The starting design was an antibody Fv directed at a rosid protein, the nascent polypeptide-associated complex subunit alpha-like UBA domain-containing protein. All structures and binding effects here came from computation, not experiment.

Target sequence: MSSLTAILLDRVLEGKIEGTISSSFWLVLTCTSLVLFGREKELAAVKINAADVDIIANKLELDRKVAERTLREHKGDAVAAIRSLLQ

Starting design: VH: DVQLVESGGGLVQPGGSRKLSCAASGFTFSSYGMHWVRQAPEMGLEWVAYIRYDGSTKYYGDTVKGRFTISRDNPKNTLFLQMTSLRSEDTAMYYCARVFRTERVSVGGMDYWGQGTSVTVSS VL: NIMLTQSPSSLAVSAGERVTMSCKSTQSSNTLIQSLLTLAWYQQKPGQSPKLLIYWISTRYSGVPDRFTGSGSGTDFTLTINSVQPEDLAVYYCHQDFYPSTFGGGTKLEIK

Numbering is sequential along each chain; H: and L: mark heavy- and light-chain residues, and target residues have no prefix. The heavy chain surrounded the loop residue Glu61 with H:Tyr50, H:Arg52, H:Tyr53 and H:Arg101, while H:Ser106 made a backbone hydrogen bond to Leu60. CDR-L1 lay against the helical residues Ile55, Ala78, Val79 and Ile82, and L:Asp97 formed a salt bridge with Lys59. This design was the first reference, the best so far, from which each mutant was made and against which it was judged.

The mutant carrying H:Val105→Arg and L:Ser58→Asp was predicted to bind more weakly. H:Val105 in CDR-H3 had rested on Leu60 and Leu62, while L:Ser58 had no stable contact. The mutant could not be placed reliably, perhaps because a charged side chain suited those leucines poorly.

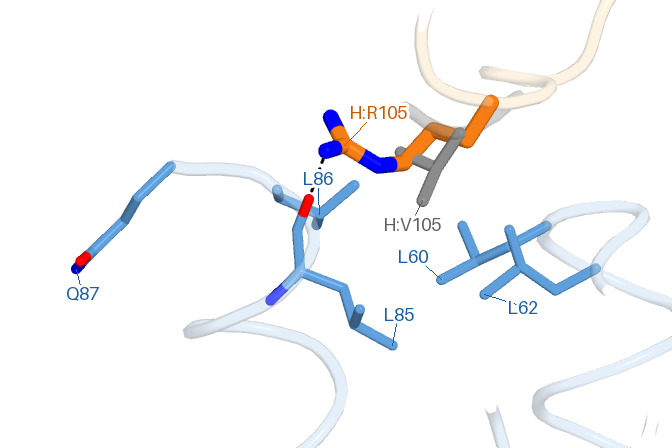
H:Val105→Arg near Leu60, Leu62 and Leu85, with the old side chain gray, the new one orange and target residues blue. The close-ups each come from a single predicted structure, whose polar contacts are dashed; only those that persist from model to model count as bonds in the text.

With H:Tyr53→Arg and L:Ser35→Thr, predicted binding was about the same. The CDR-H2 arginine only grazed Glu61, where the tyrosine had packed, and the CDR-L1 threonine brushed Val79 as serine had. H:Arg52 lost its hydrogen bond to the Ala57 backbone. The reference stayed.

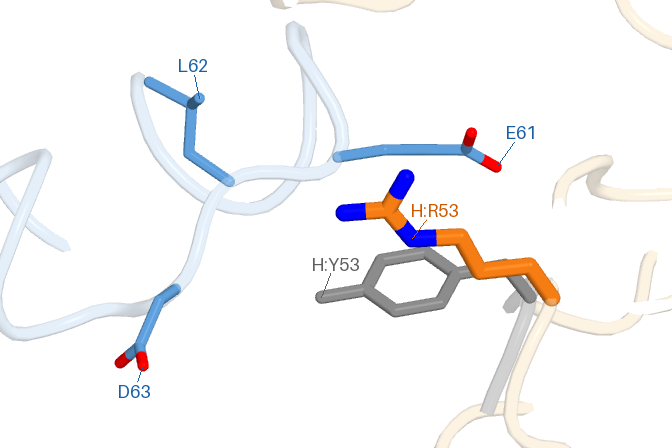
H:Tyr53→Arg beside Glu61, Leu62 and Asp63.

L:Leu32→Ile with L:Ser35→Ala was expected to give a stronger binder, and became the reference. L:Ile32 kept Ala78 but gave up Asp52 and Ile55, and H:Arg104 lost its packing on Leu85. L:Ala35, however, settled against Val79 and Ile82. A methyl group plausibly suited that nonpolar patch better than serine's hydroxyl, though neither mutation was tested alone.

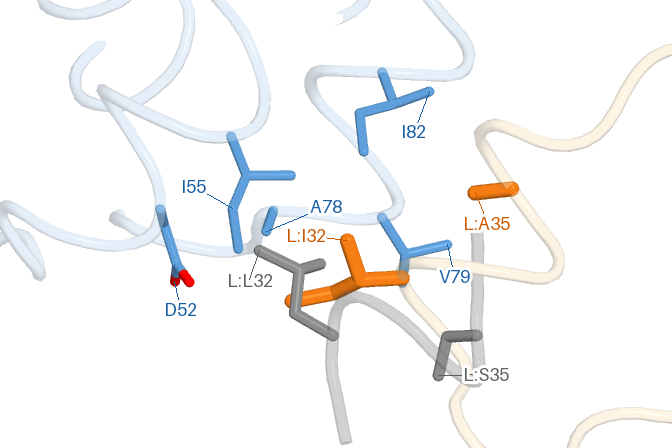
L:Leu32→Ile and L:Ser35→Ala with Asp52, Ile55, Ala78, Val79 and Ile82.

The modelled interaction got weaker with H:Thr57→Ile and H:Ser106→Gly. H:Thr57 in CDR-H2 had hydrogen-bonded to and packed against Asn58, which isoleucine hardly reached. Glycine kept the backbone bond to Leu60 but lost serine's packing on Leu60 and Glu61. New contacts from L:Ile32 to Asp52 and L:Thr38 to Lys59 apparently did not compensate.

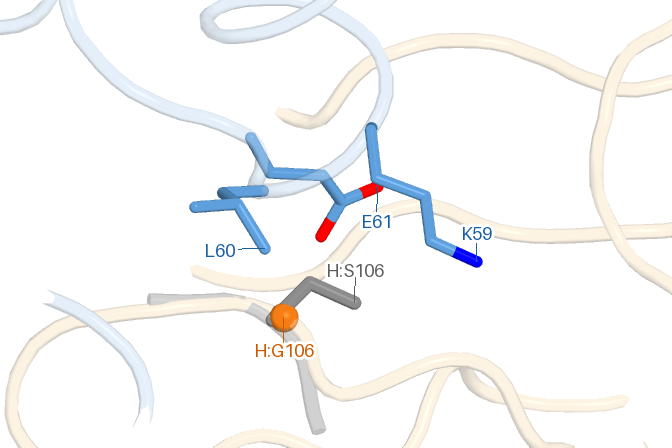
H:Ser106→Gly next to Lys59, Leu60 and Glu61.

H:Tyr50→Arg with H:Gly108→His made the Fv far less likely to bind, by the model. H:Tyr50 had hydrogen-bonded to Glu61 and packed against it, and H:Gly108 had lain just within reach of Lys59. No dependable pose emerged. Arginine's complementary charge may not have replaced the tyrosine's fit, or histidine may have crowded CDR-H3.

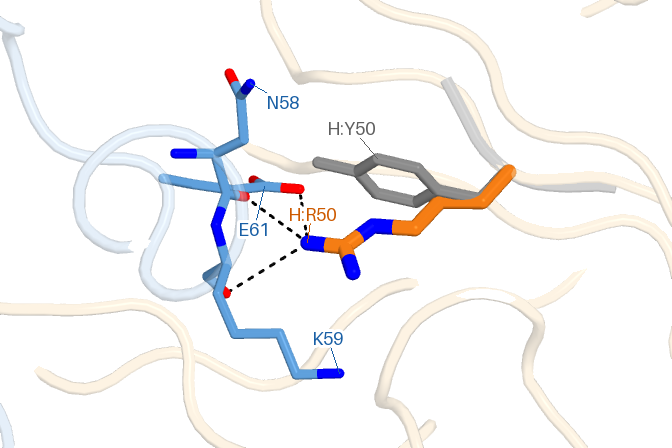
H:Tyr50→Arg with Asn58, Lys59 and Glu61.

Predicted binding was weaker for L:Phe98→Glu with L:Tyr99→Glu in CDR-L3. Position 98 skimmed Lys59 before and after, forming no salt bridge, and position 99 had no lasting contact. The pose moved: H:Val105 and L:Ile33 gained packing, but H:Tyr50 lost its packing on Glu61 and H:Arg52 its bonds to the Ala57 and Leu62 backbone. The aromatic rings may have supported the original orientation indirectly.

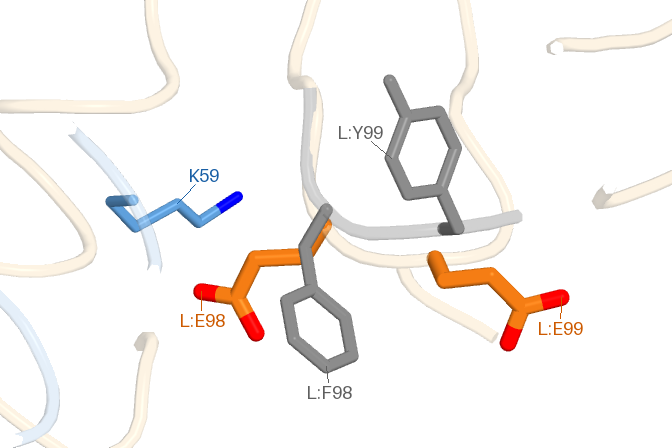
L:Phe98→Glu and L:Tyr99→Glu near Lys59, with the old binder laid onto the new pose.

The mutant with L:Thr31→Gln and L:Ile32→Pro was expected to be a weaker binder. Glutamine packed on Ala51 and Ile55, whereas threonine had only brushed Val79, but proline lost Ala78. The Fv shifted and shed the same H:Tyr50 and H:Arg52 contacts, suggesting that new contacts elsewhere were a poor exchange for that grip.

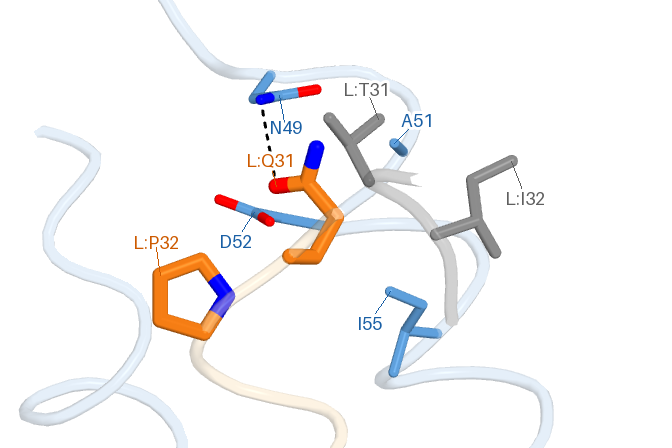
L:Thr31→Gln and L:Ile32→Pro near Ala51, Asp52 and Ile55, with the old binder laid onto the new pose.

Combining H:Gly33→Pro and H:Tyr50→Ile made the modelled interaction much weaker. Both original residues had hydrogen-bonded to Glu61, the CDR-H1 glycine through its backbone. Proline lacks a backbone NH and isoleucine a hydroxyl, which could explain why no convincing pose was found.

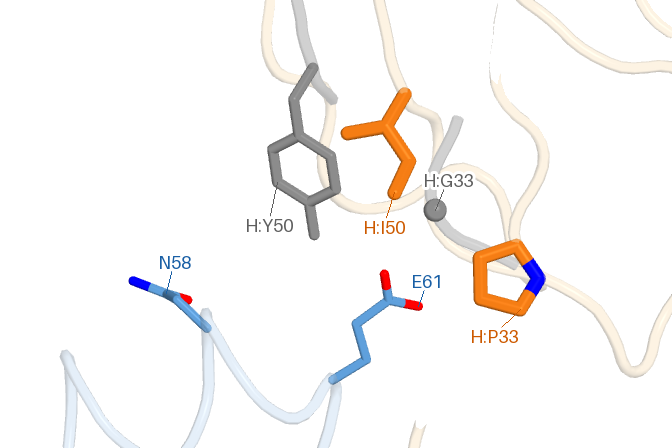
H:Gly33→Pro and H:Tyr50→Ile with Asn58 and Glu61.

H:Val99→Pro with H:Arg101→Gly was predicted to bind far more weakly. In CDR-H3, the valine had packed on Glu61, and the arginine had bound both its carboxylate and its backbone. The mutant's pose was uncertain; losing that charge partner and altering the loop's flexibility were both plausible causes.

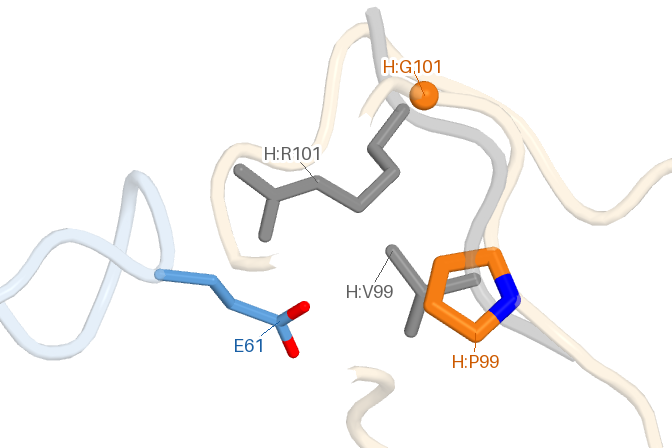
H:Val99→Pro and H:Arg101→Gly near Glu61, with the mutant laid onto the earlier design's pose.

L:Ala35→Val with L:Trp56→Ser left predicted binding essentially unchanged, and was not kept. Valine covered Val79 and Ile82 as alanine had. The CDR-L2 tryptophan had been only lightly touching Leu86, which may be why serine's lack of contact mattered little.

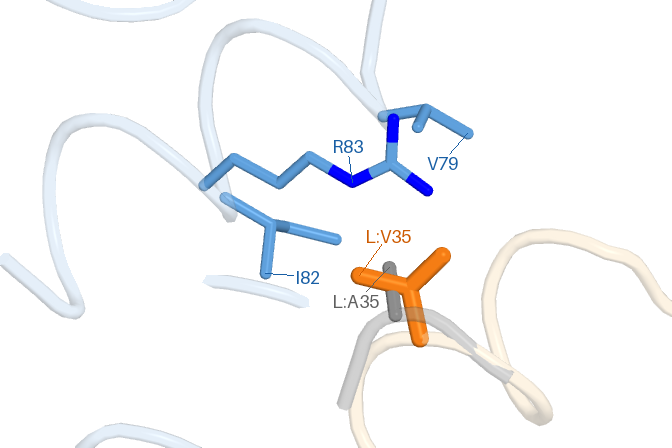
L:Ala35→Val facing Val79, Ile82 and Arg83.

The mutant with H:Thr57→Ile and H:Val107→Ala was predicted to bind more tightly, and became the reference. This time isoleucine packed on Asn58, though without threonine's hydrogen bond. Position 107 made no consistent contact in either form. H:Val105 gained Leu85, L:Leu36 gained Ile55 and L:Trp56 gained Gln87, so the benefit may have come from closer seating overall.

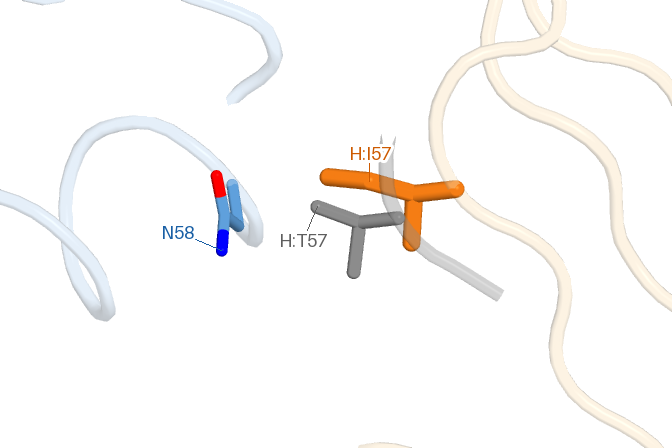
H:Thr57→Ile beside Asn58.

With H:Ser106→Gly and L:Leu37→Ile, predicted binding was much stronger, and this mutant took over as reference. Glycine again kept only the backbone bond to Leu60, and neither residue at L:37 engaged the target. Backbone hydrogen bonds appeared from H:Gly33 to Glu61 and L:Leu36 to Lys59, and L:Thr38 packed on Leu86, while L:Ile32 lost packing on Ile55 and L:Asp97 on Lys59. The loops may have settled better. Both H:Ile57 and H:Gly106 had been in an earlier, weaker mutant, so the accompanying mutations evidently mattered.

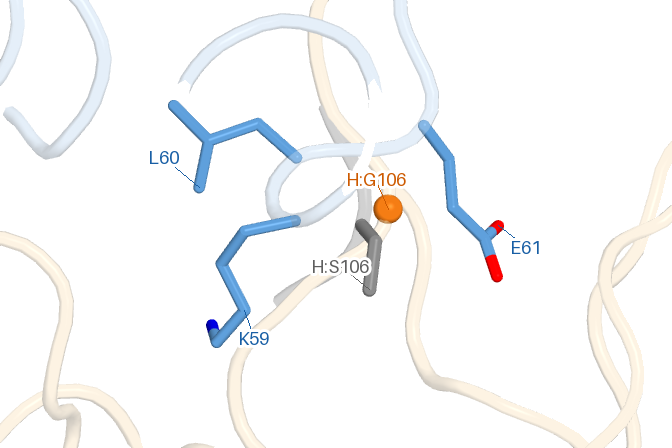
H:Ser106→Gly alongside Lys59, Leu60 and Glu61.

H:Gly33→Val with L:Asp97→Tyr was expected to give a much weaker binder. Valine packed on Glu61 in place of glycine's backbone bond, and tyrosine traded the Lys59 salt bridge for a hydrogen bond to Glu61. H:Tyr50 and H:Arg52 lost their hydrogen bonds to the target, as if the added bulk had disrupted the arrangement around the glutamate.

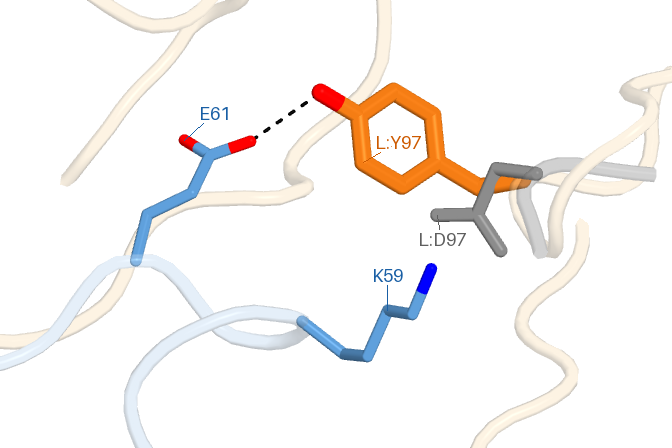
L:Asp97→Tyr with Lys59 and Glu61.

By the model, the mutant with H:Arg104→Asp and L:Thr38→Val was much less likely to bind. The CDR-H3 arginine had only skirted Leu62, Ser84 and Leu85, and the CDR-L1 threonine had packed on Leu86. The mutant had no reliable pose, and those modest contacts did not explain so large a drop.

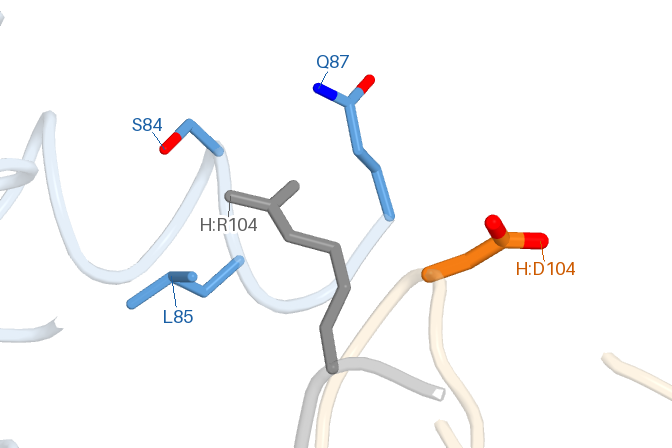
H:Arg104→Asp near Ser84, Leu85 and Gln87, with the mutant laid onto the earlier design's pose.

The modelled interaction got weaker with H:Tyr53→Phe and H:Gly106→His. Phenylalanine still packed on Glu61. Histidine kept the Leu60 backbone bond and added packing and a hydrogen bond to Glu61, but H:Arg101 lost its bond to that residue's backbone. The histidine may have displaced a better-placed partner.

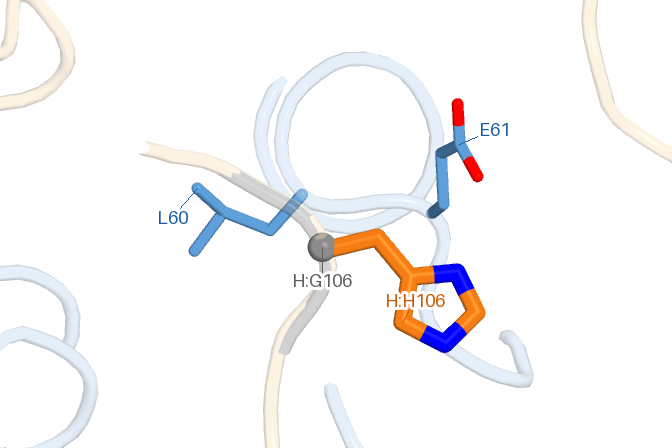
H:Gly106→His next to Leu60 and Glu61.

H:Tyr53→Ser with L:Leu36→Val was predicted to bind more weakly. Serine lost the tyrosine's contact with Glu61. Valine kept Ile55, Lys59, Ile82 and the backbone bond, but no longer reached Leu60. Both shorter side chains probably left gaps, despite added packing by H:Tyr50, H:Arg52 and H:Arg104.

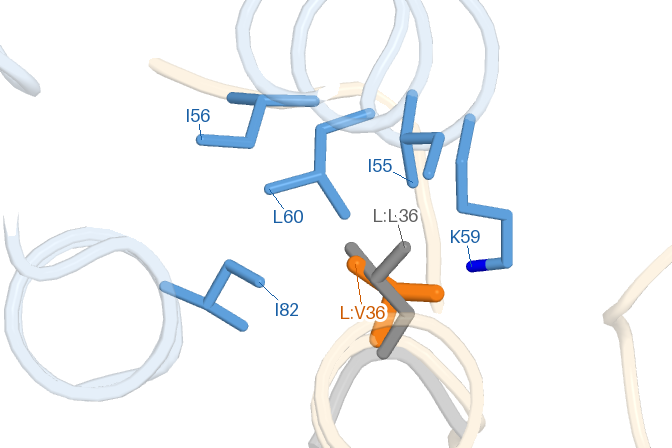
L:Leu36→Val among Ile55, Lys59, Leu60 and Ile82.

The best design carried H:Thr57→Ile, H:Ser106→Gly, H:Val107→Ala, L:Leu32→Ile, L:Ser35→Ala and L:Leu37→Ile. It had a confidently modelled interface and was expected to be a much stronger binder than the start.

Final design: VH: DVQLVESGGGLVQPGGSRKLSCAASGFTFSSYGMHWVRQAPEMGLEWVAYIRYDGSIKYYGDTVKGRFTISRDNPKNTLFLQMTSLRSEDTAMYYCARVFRTERVGAGGMDYWGQGTSVTVSS VL: NIMLTQSPSSLAVSAGERVTMSCKSTQSSNTIIQALITLAWYQQKPGQSPKLLIYWISTRYSGVPDRFTGSGSGTDFTLTINSVQPEDLAVYYCHQDFYPSTFGGGTKLEIK

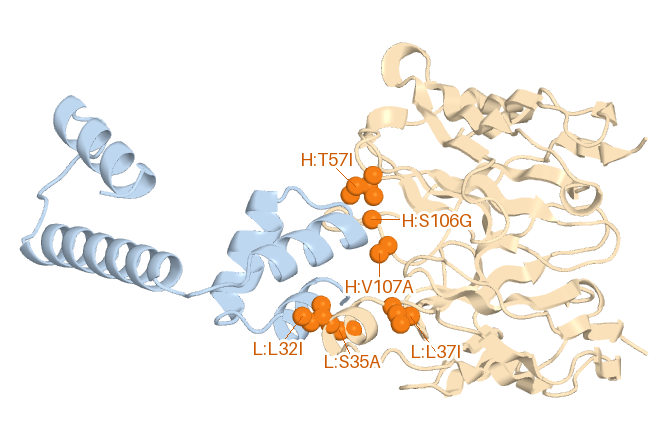
The whole final complex, with the target pale blue, the binder pale orange and side chains that differ from the start as orange spheres.

Because the mutations came in pairs, preferences at single positions remained inferences. The predictions favored a close polar grip on the Glu61 loop: glycine at H:33, tyrosine at H:50, and arginines at H:52 and H:101 bonding to the target backbone. They also favored a backbone bond to Leu60 from a small residue at H:106, and an acid at L:97 opposite Lys59.

On the hydrophobic surface, the predictions favored valine at H:105 against Leu60, Leu62 and Leu85, leucine at L:36 spanning Ile55, Leu60 and Ile82, and a small nonpolar residue at L:35 against Val79 and Ile82. They argued against prolines in the contact loops, charge against the target's leucines, acids replacing the CDR-L3 aromatics, and extra bulk around Glu61, even when it added contacts.